# Mutating a nanobody against a DUF1311 domain-containing protein

The target, a DUF1311 domain-containing protein from Pseudomonadota: MRHGFLCAVATLPWLVSPAAAQSIPRYEVTAYCQQVADVSGGSSMIYNGCMKMEQEAYDTLKTSWPGIPSRMRTYCDDVGKVSGGSYSILKGCLDMESDAAANKQEFKY

The starting nanobody, numbered sequentially along its chain: QVQLVESGGGLVQVGGSLRLSCVVSGSIFGFYSVGWYRQAPGKRREMVADIYANGATLYAGSVKGRFTISRDNAKKTSYLQMNNVKPEDTGVYYCRLWNWDTYWGQGTQVTVSS

In silico complex, binder last:
């Protein structure tokens, strides 16, 4: 019997997932803002204000997202997801991380 | 316009409890997330806990299980309940009111003594 060739299992190591990290994450903004309104008494004014703030944050971040360091994007996306997904929360995290990176603590003897 | 006033700091023994308050005026509080941060002498300000406008929370690993953040939108107030405090919890505690804007309070001192 001449067919003893087992094809090697093509277990390609997934070394990099570059494309997934380059797009701004997609959050369920409507669900987030409904939750904000519900906590604040169910007000349509609060819902609409939340949606406007989320849109502003998204529009700002959409432009800047590719230039944000990968570690910062990953960390702050995790923070944004804990809230259920908010671009205002994502932006607030990124602003704090950017300030910290620009103002690193010095040690003095 | 927007003002944040922290209170409730002071001296507390190791293992004790303390409750901090942050009262906010001049804003629609329900739009904002609230963060508590702390700064020990010679160290950078670090995140302690966040409570988001939808009520979800996030804690630093060093305080998880010991500290509880909460908010009362009717009183425009956030609370940080500090239980089982440790010497490393010593520092100035600041509240942060934020979404796309950020506002800080002046801070309240917490000192944990043995």

All structures and binding effects described here are computed, and none has been measured.

1. The candidate carrying S33R and N99L is predicted to bind far less strongly than the starting design, our first baseline. In the binder, S33 of CDR1 grazes target I89, while N99 of CDR3 lies lightly against target M53, S88 and G92. The candidate has no reliable bound structure, so its new contacts are unknown. A long, charged arginine may not fit where serine sits, but either mutation could be responsible, and neither is kept.

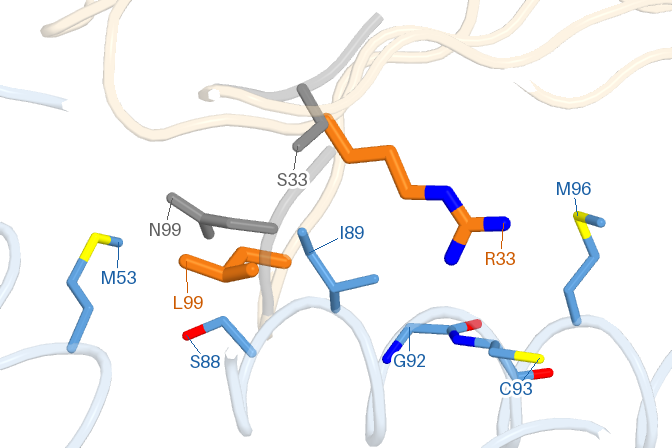
S33R and N99L near target M53, S88, I89 and G92, with old side chains in gray, new ones in orange and target residues in blue. Only one of the repeated predictions is pictured each time, with dashes for its possible hydrogen bonds; only those that persist from model to model count as bonds in the text.

2. With Y52L and N54S, both in CDR2, predicted binding weakens sharply. Binder Y52 rests on target S83 and I89. Binder N54 lies against target Y32, Q35 and V36, and forms hydrogen bonds with Q35 and the backbone of S83. Both replacements are smaller and might leave gaps, though the candidate cannot be placed well enough to tell. The baseline stands.

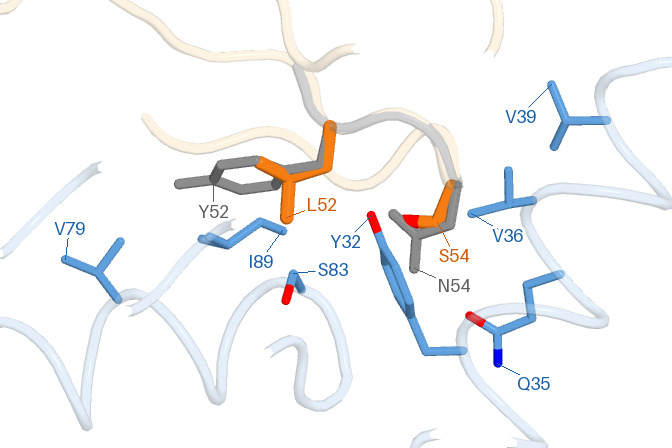
Y52L and N54S, laid onto the baseline's pose, beside target Y32, Q35, V36, S83 and I89.

3. What F31M produces in the prediction is essentially unaltered binding. The binder's phenylalanine, in CDR1, covers target I46, G49 and M53, and methionine reaches the same residues. This nonpolar helical patch seems to accept a flexible hydrophobic chain as readily as an aromatic ring. With nothing gained, the baseline keeps F31.

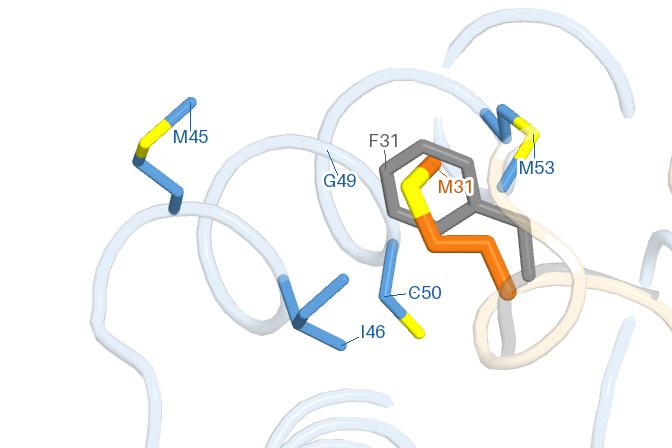
F31M beside target I46, G49 and M53.

4. The A56P and T57I candidate is expected to bind less strongly. In the binder's CDR2, A56 sits against target S83, and T57 just brushes target V82. Proline restricts the backbone and removes an amide hydrogen, while isoleucine replaces a hydroxyl with more hydrocarbon. Either might disturb the loop, but no dependable pose emerges to show how. Both mutations are dropped.

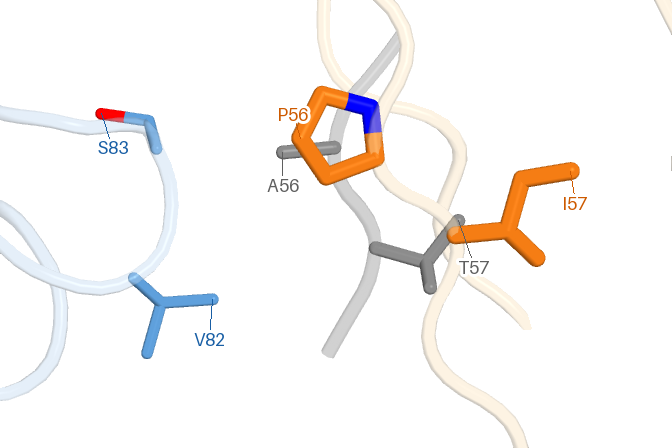
A56P and T57I beside target V82 and S83.

5. With A56R alone, binding is predicted to weaken greatly. The methyl group that the binder holds against target S83 becomes a long, positively charged side chain, and the complex can no longer be modelled with confidence. A plausible reading is that the loop, as it stands in this baseline, cannot present arginine in a useful direction. The baseline retains A56.

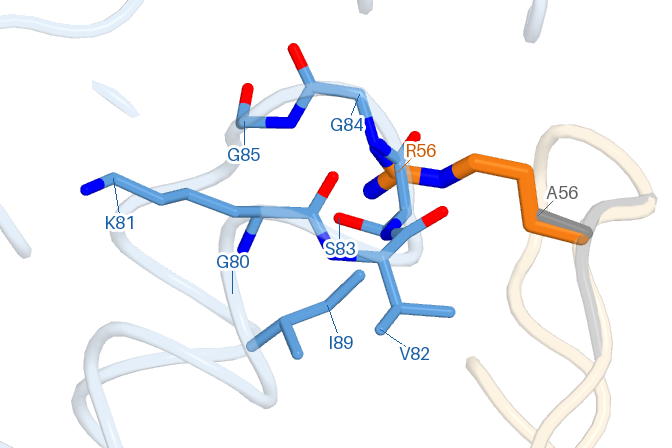
A56R, laid onto the baseline's pose, near target V82, S83 and G84.

6. Together, Y52L and A53G produce much weaker predicted binding. The binder gives up the ring that meets target S83 and I89, along with the methyl group that meets target V36. Glycine also makes a loop more flexible, which can raise the cost of holding it in a bound shape. The candidate's placement is uncertain and the two effects cannot be separated, so we discard both mutations without blaming just one.

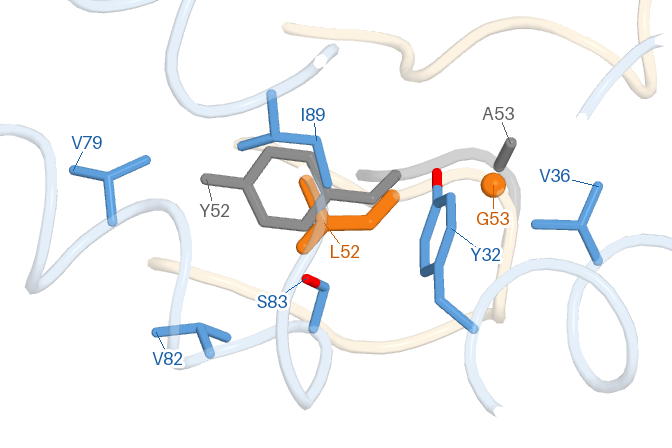
Y52L and A53G near target V36, S83 and I89.

7. The candidate with G30K and N54D is predicted to bind much less strongly. Binder G30, in CDR1, makes only glancing contact with target V36 and S40, and lysine adds bulk and charge there. At binder position 54, aspartate keeps asparagine's shape but puts a negative charge beside target Y32, Q35 and V36. Charges are costly to shield from water, which may matter here, although there is no trustworthy structure to check. The baseline is unchanged.

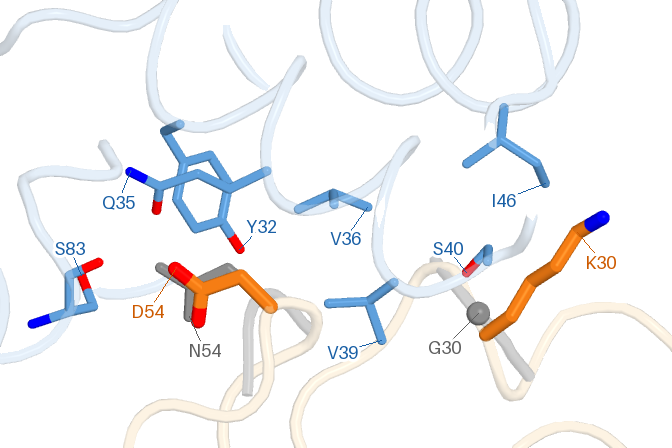
G30K and N54D, laid onto the baseline's pose, near target Q35, V36, S40 and S83.

8. With Y52A, predicted binding falls steeply. Cutting the binder's tyrosine back to a methyl group removes the ring that spans target S83 and I89, and no convincing pose remains. Because this is a single mutation, it tells us more than the earlier pairs: the interface appears to depend on this side chain. Y52 stays.

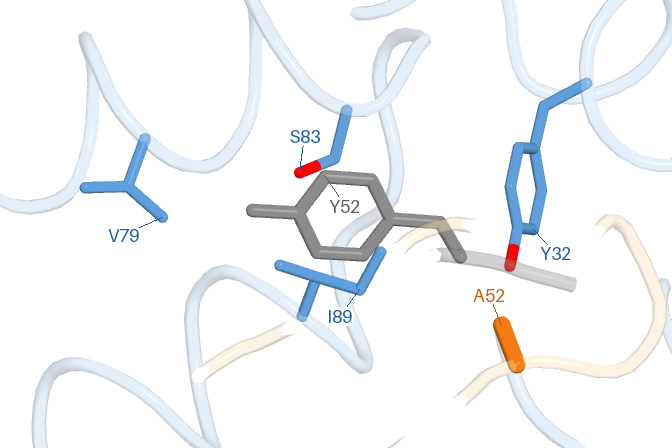
Y52A near target V79, S83 and I89.

9. The result of combining F31K and N54D is far weaker predicted binding. Lysine brings a positive charge to the binder position that covers target I46, G49 and M53, while aspartate again replaces the neutral amide next to target Q35. Both put charge against largely nonpolar surfaces, so either could explain why the candidate finds no well-defined position on the target. Neither is carried forward.

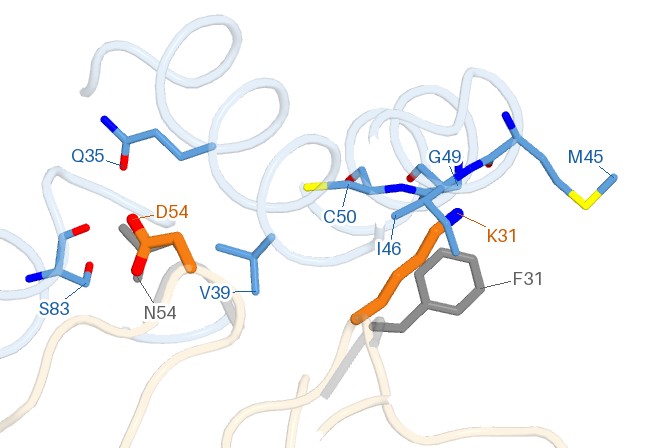
F31K and N54D, laid onto the baseline's pose, near target Q35, I46, G49 and S83.

10. The F31L and S33A candidate is expected to bind more strongly. Binder L31 keeps the contacts with target I46, G49 and M53 and adds one with C50, while A33 grazes target I89 just as serine does. Elsewhere, binder R44 loses target Q105 and binder L58 loses target V79. Branched leucine may nestle better against the helix, and alanine may suit a nonpolar neighbor better than serine, but the gain belongs to the pair. This candidate becomes the baseline.

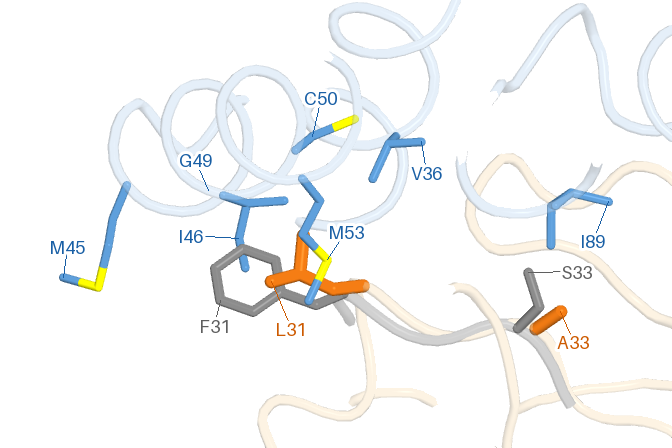
F31L and S33A beside target I46, G49, C50, M53 and I89.

11. With L31S and Y32F in the binder's CDR1, binding is expected to weaken drastically. Small, polar serine replaces the leucine covering target I46, G49, C50 and M53. Binder Y32, which only skims target M53, loses its hydroxyl. The bound arrangement becomes uncertain. Loss of hydrophobic cover at position 31 is the likelier cause, given that phenylalanine, methionine and leucine are all tolerated, but Y32F may contribute. Both are set aside.

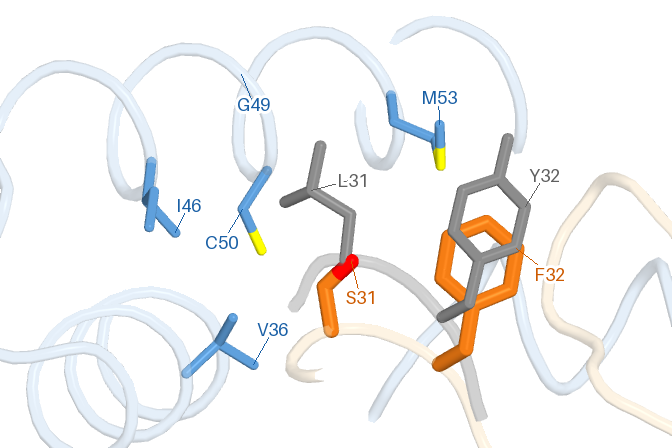
L31S and Y32F beside target I46, G49, C50 and M53.

12. What the binder mutations Y32L and Y52R yield is much weaker predicted binding. Leucine replaces the ring lying lightly on target M53, and arginine replaces the ring resting on target S83 and I89. Arginine is large, but its flexible chain and charged tip are probably a poor substitute for a flat aromatic face. No credible pose is available to confirm this, and both tyrosines remain in the baseline.

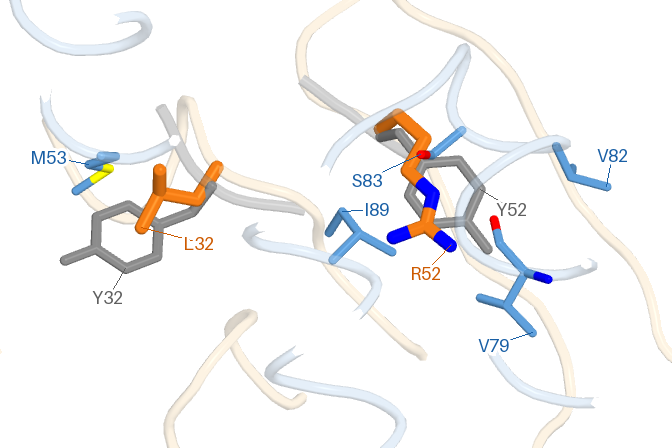
Y32L and Y52R, laid onto the baseline's pose, near target M53, S83 and I89.

13. The Y52L and R96K candidate is predicted to bind far less strongly. This time we can inspect the contacts. Binder L52 still meets target S83 but no longer reaches I89. In CDR3, binder K96 merely brushes target M96, which arginine lies firmly against, and binder W104 loses M96 too. New contacts from binder R44 to target Q105 and binder W98 to target M96, plus a hydrogen bond from binder N73 to target S40, apparently do not compensate. Both shorter side chains seem to lack reach, and neither is adopted.

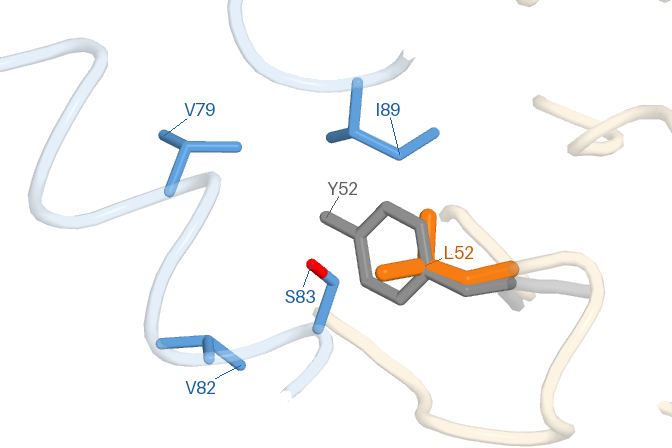
Y52L beside target V79, V82, S83 and I89.

14. With Y52W, predicted binding weakens. The binder's tryptophan keeps target S83 and I89 and extends to V82, but binder L58 loses its own contact with V82. The larger ring system may therefore be displacing a neighbor instead of filling empty space. When a mutation gains a contact, always check what the residues around it give up. The baseline keeps tyrosine.

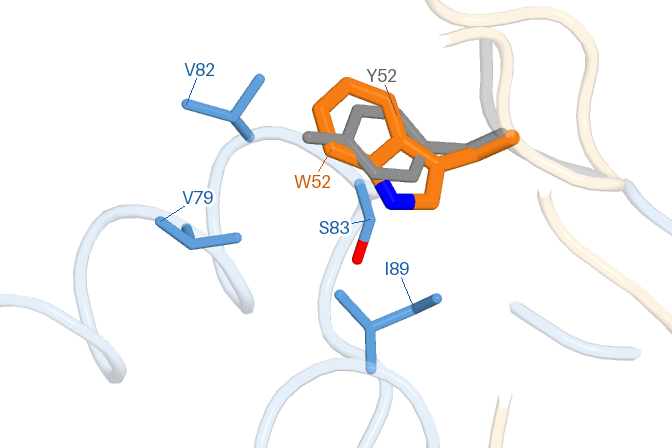
Y52W beside target V79, V82, S83 and I89.

15. Pairing G30R with Y52H gives far weaker predicted binding. Arginine introduces a large, charged group where binder G30 just grazes target V36. Histidine offers target S83 and I89 a smaller, more polar ring than tyrosine. The candidate has no secure placement, and either mutation could be the cause, since other candidates changed at these positions also fare poorly. The baseline stays as it is.

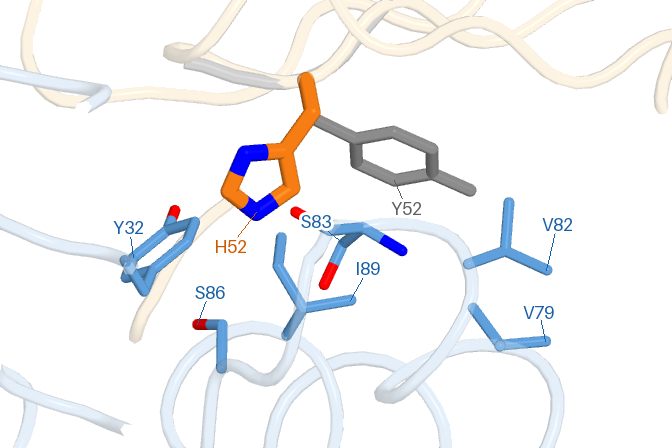
Y52H, laid onto the baseline's pose, near target V79, S83 and I89.

16. The N54P and A56R candidate is predicted to bind more strongly. Binder P54 still lies against target Y32, Q35 and V36, although asparagine's hydrogen bonds are gone. Binder R56 settles on target V82 and G84, where alanine only brushes V82, while binder R96 loses its packing against target M96. Recall that A56R alone does badly in candidate 5. Proline may shape CDR2 so that arginine fits, but the baseline has also gained F31L and S33A since then, and N54P is not tested alone. The pair enters the baseline together.

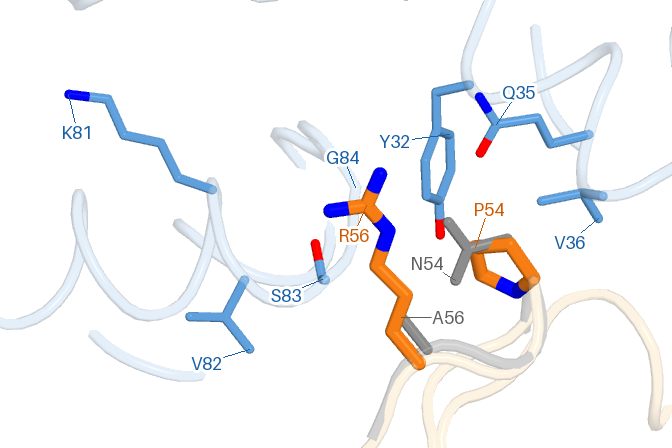
N54P and A56R beside target Y32, Q35, V36, V82 and G84.

17. With W100S, predicted binding improves. The binder's tryptophan, in CDR3, lies against target E56, A57 and K91. Serine gives up those contacts, and its backbone forms a hydrogen bond with the backbone of target S88. Since the serine hydroxyl is not part of that bond, the likely benefit is that removing a bulky ring lets the loop approach the helix more closely. The mutation is kept in the new baseline.

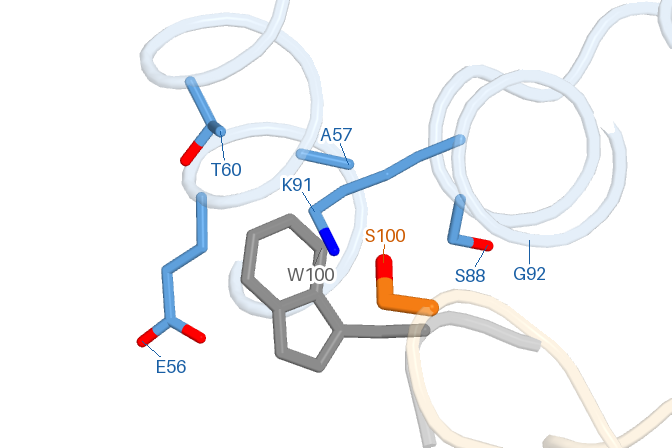
W100S near target E56, A57, S88 and K91.

The best design overall carries F31L, S33A, N54P, A56R and W100S. It is predicted to bind far better than the starting nanobody, with a confidently modelled interface.

Its sequence: QVQLVESGGGLVQVGGSLRLSCVVSGSIFGLYAVGWYRQAPGKRREMVADIYAPGRTLYAGSVKGRFTISRDNAKKTSYLQMNNVKPEDTGVYYCRLWNSDTYWGQGTQVTVSS

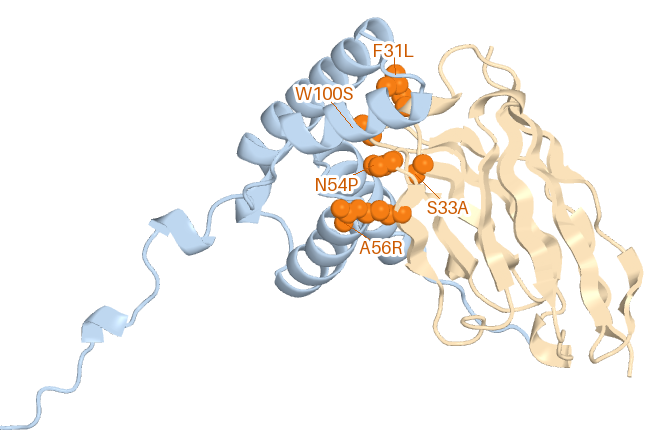
The whole final complex, with the target in pale blue, the binder in pale orange and the side chains that differ from the start as orange spheres.

For this target, the predictions favor a binder that lays well-fitted, mostly nonpolar side chains against its helices. Binder position 31 suits an uncharged hydrophobic residue over target I46, G49, C50 and M53, with leucine, accompanied by A33, doing best. Position 52 favors tyrosine, which in the final complex meets target V79, S83 and I89. Alanine and tryptophan each do worse there on their own. In the rest of CDR2, binder A53 meets target V36 and binder L58 meets target V82. The predictions favor binder P54 and R56 as a pair, with proline against target Y32, Q35 and V36 and arginine against target G84.

In CDR3, the predictions favor serine over tryptophan at position 100, with the backbone bonded to target S88. Nearby, binder W98 covers target I89 and G92, and binder N99 meets target M53 and S88. Binder R96 hydrogen-bonds to the backbone of target G92 and, in the final complex, again lies against target M96, alongside framework residues Y37 and W104. These contacts are worth preserving, though none of these supporting residues is tested alone.

The predictions argue against replacing binder Y52 and against adding R56 by itself to the starting design. They also disfavor long, charged side chains at binder positions 30 and 33, lysine or serine at 31, and aspartate or serine at 54, although that evidence comes only from paired mutations.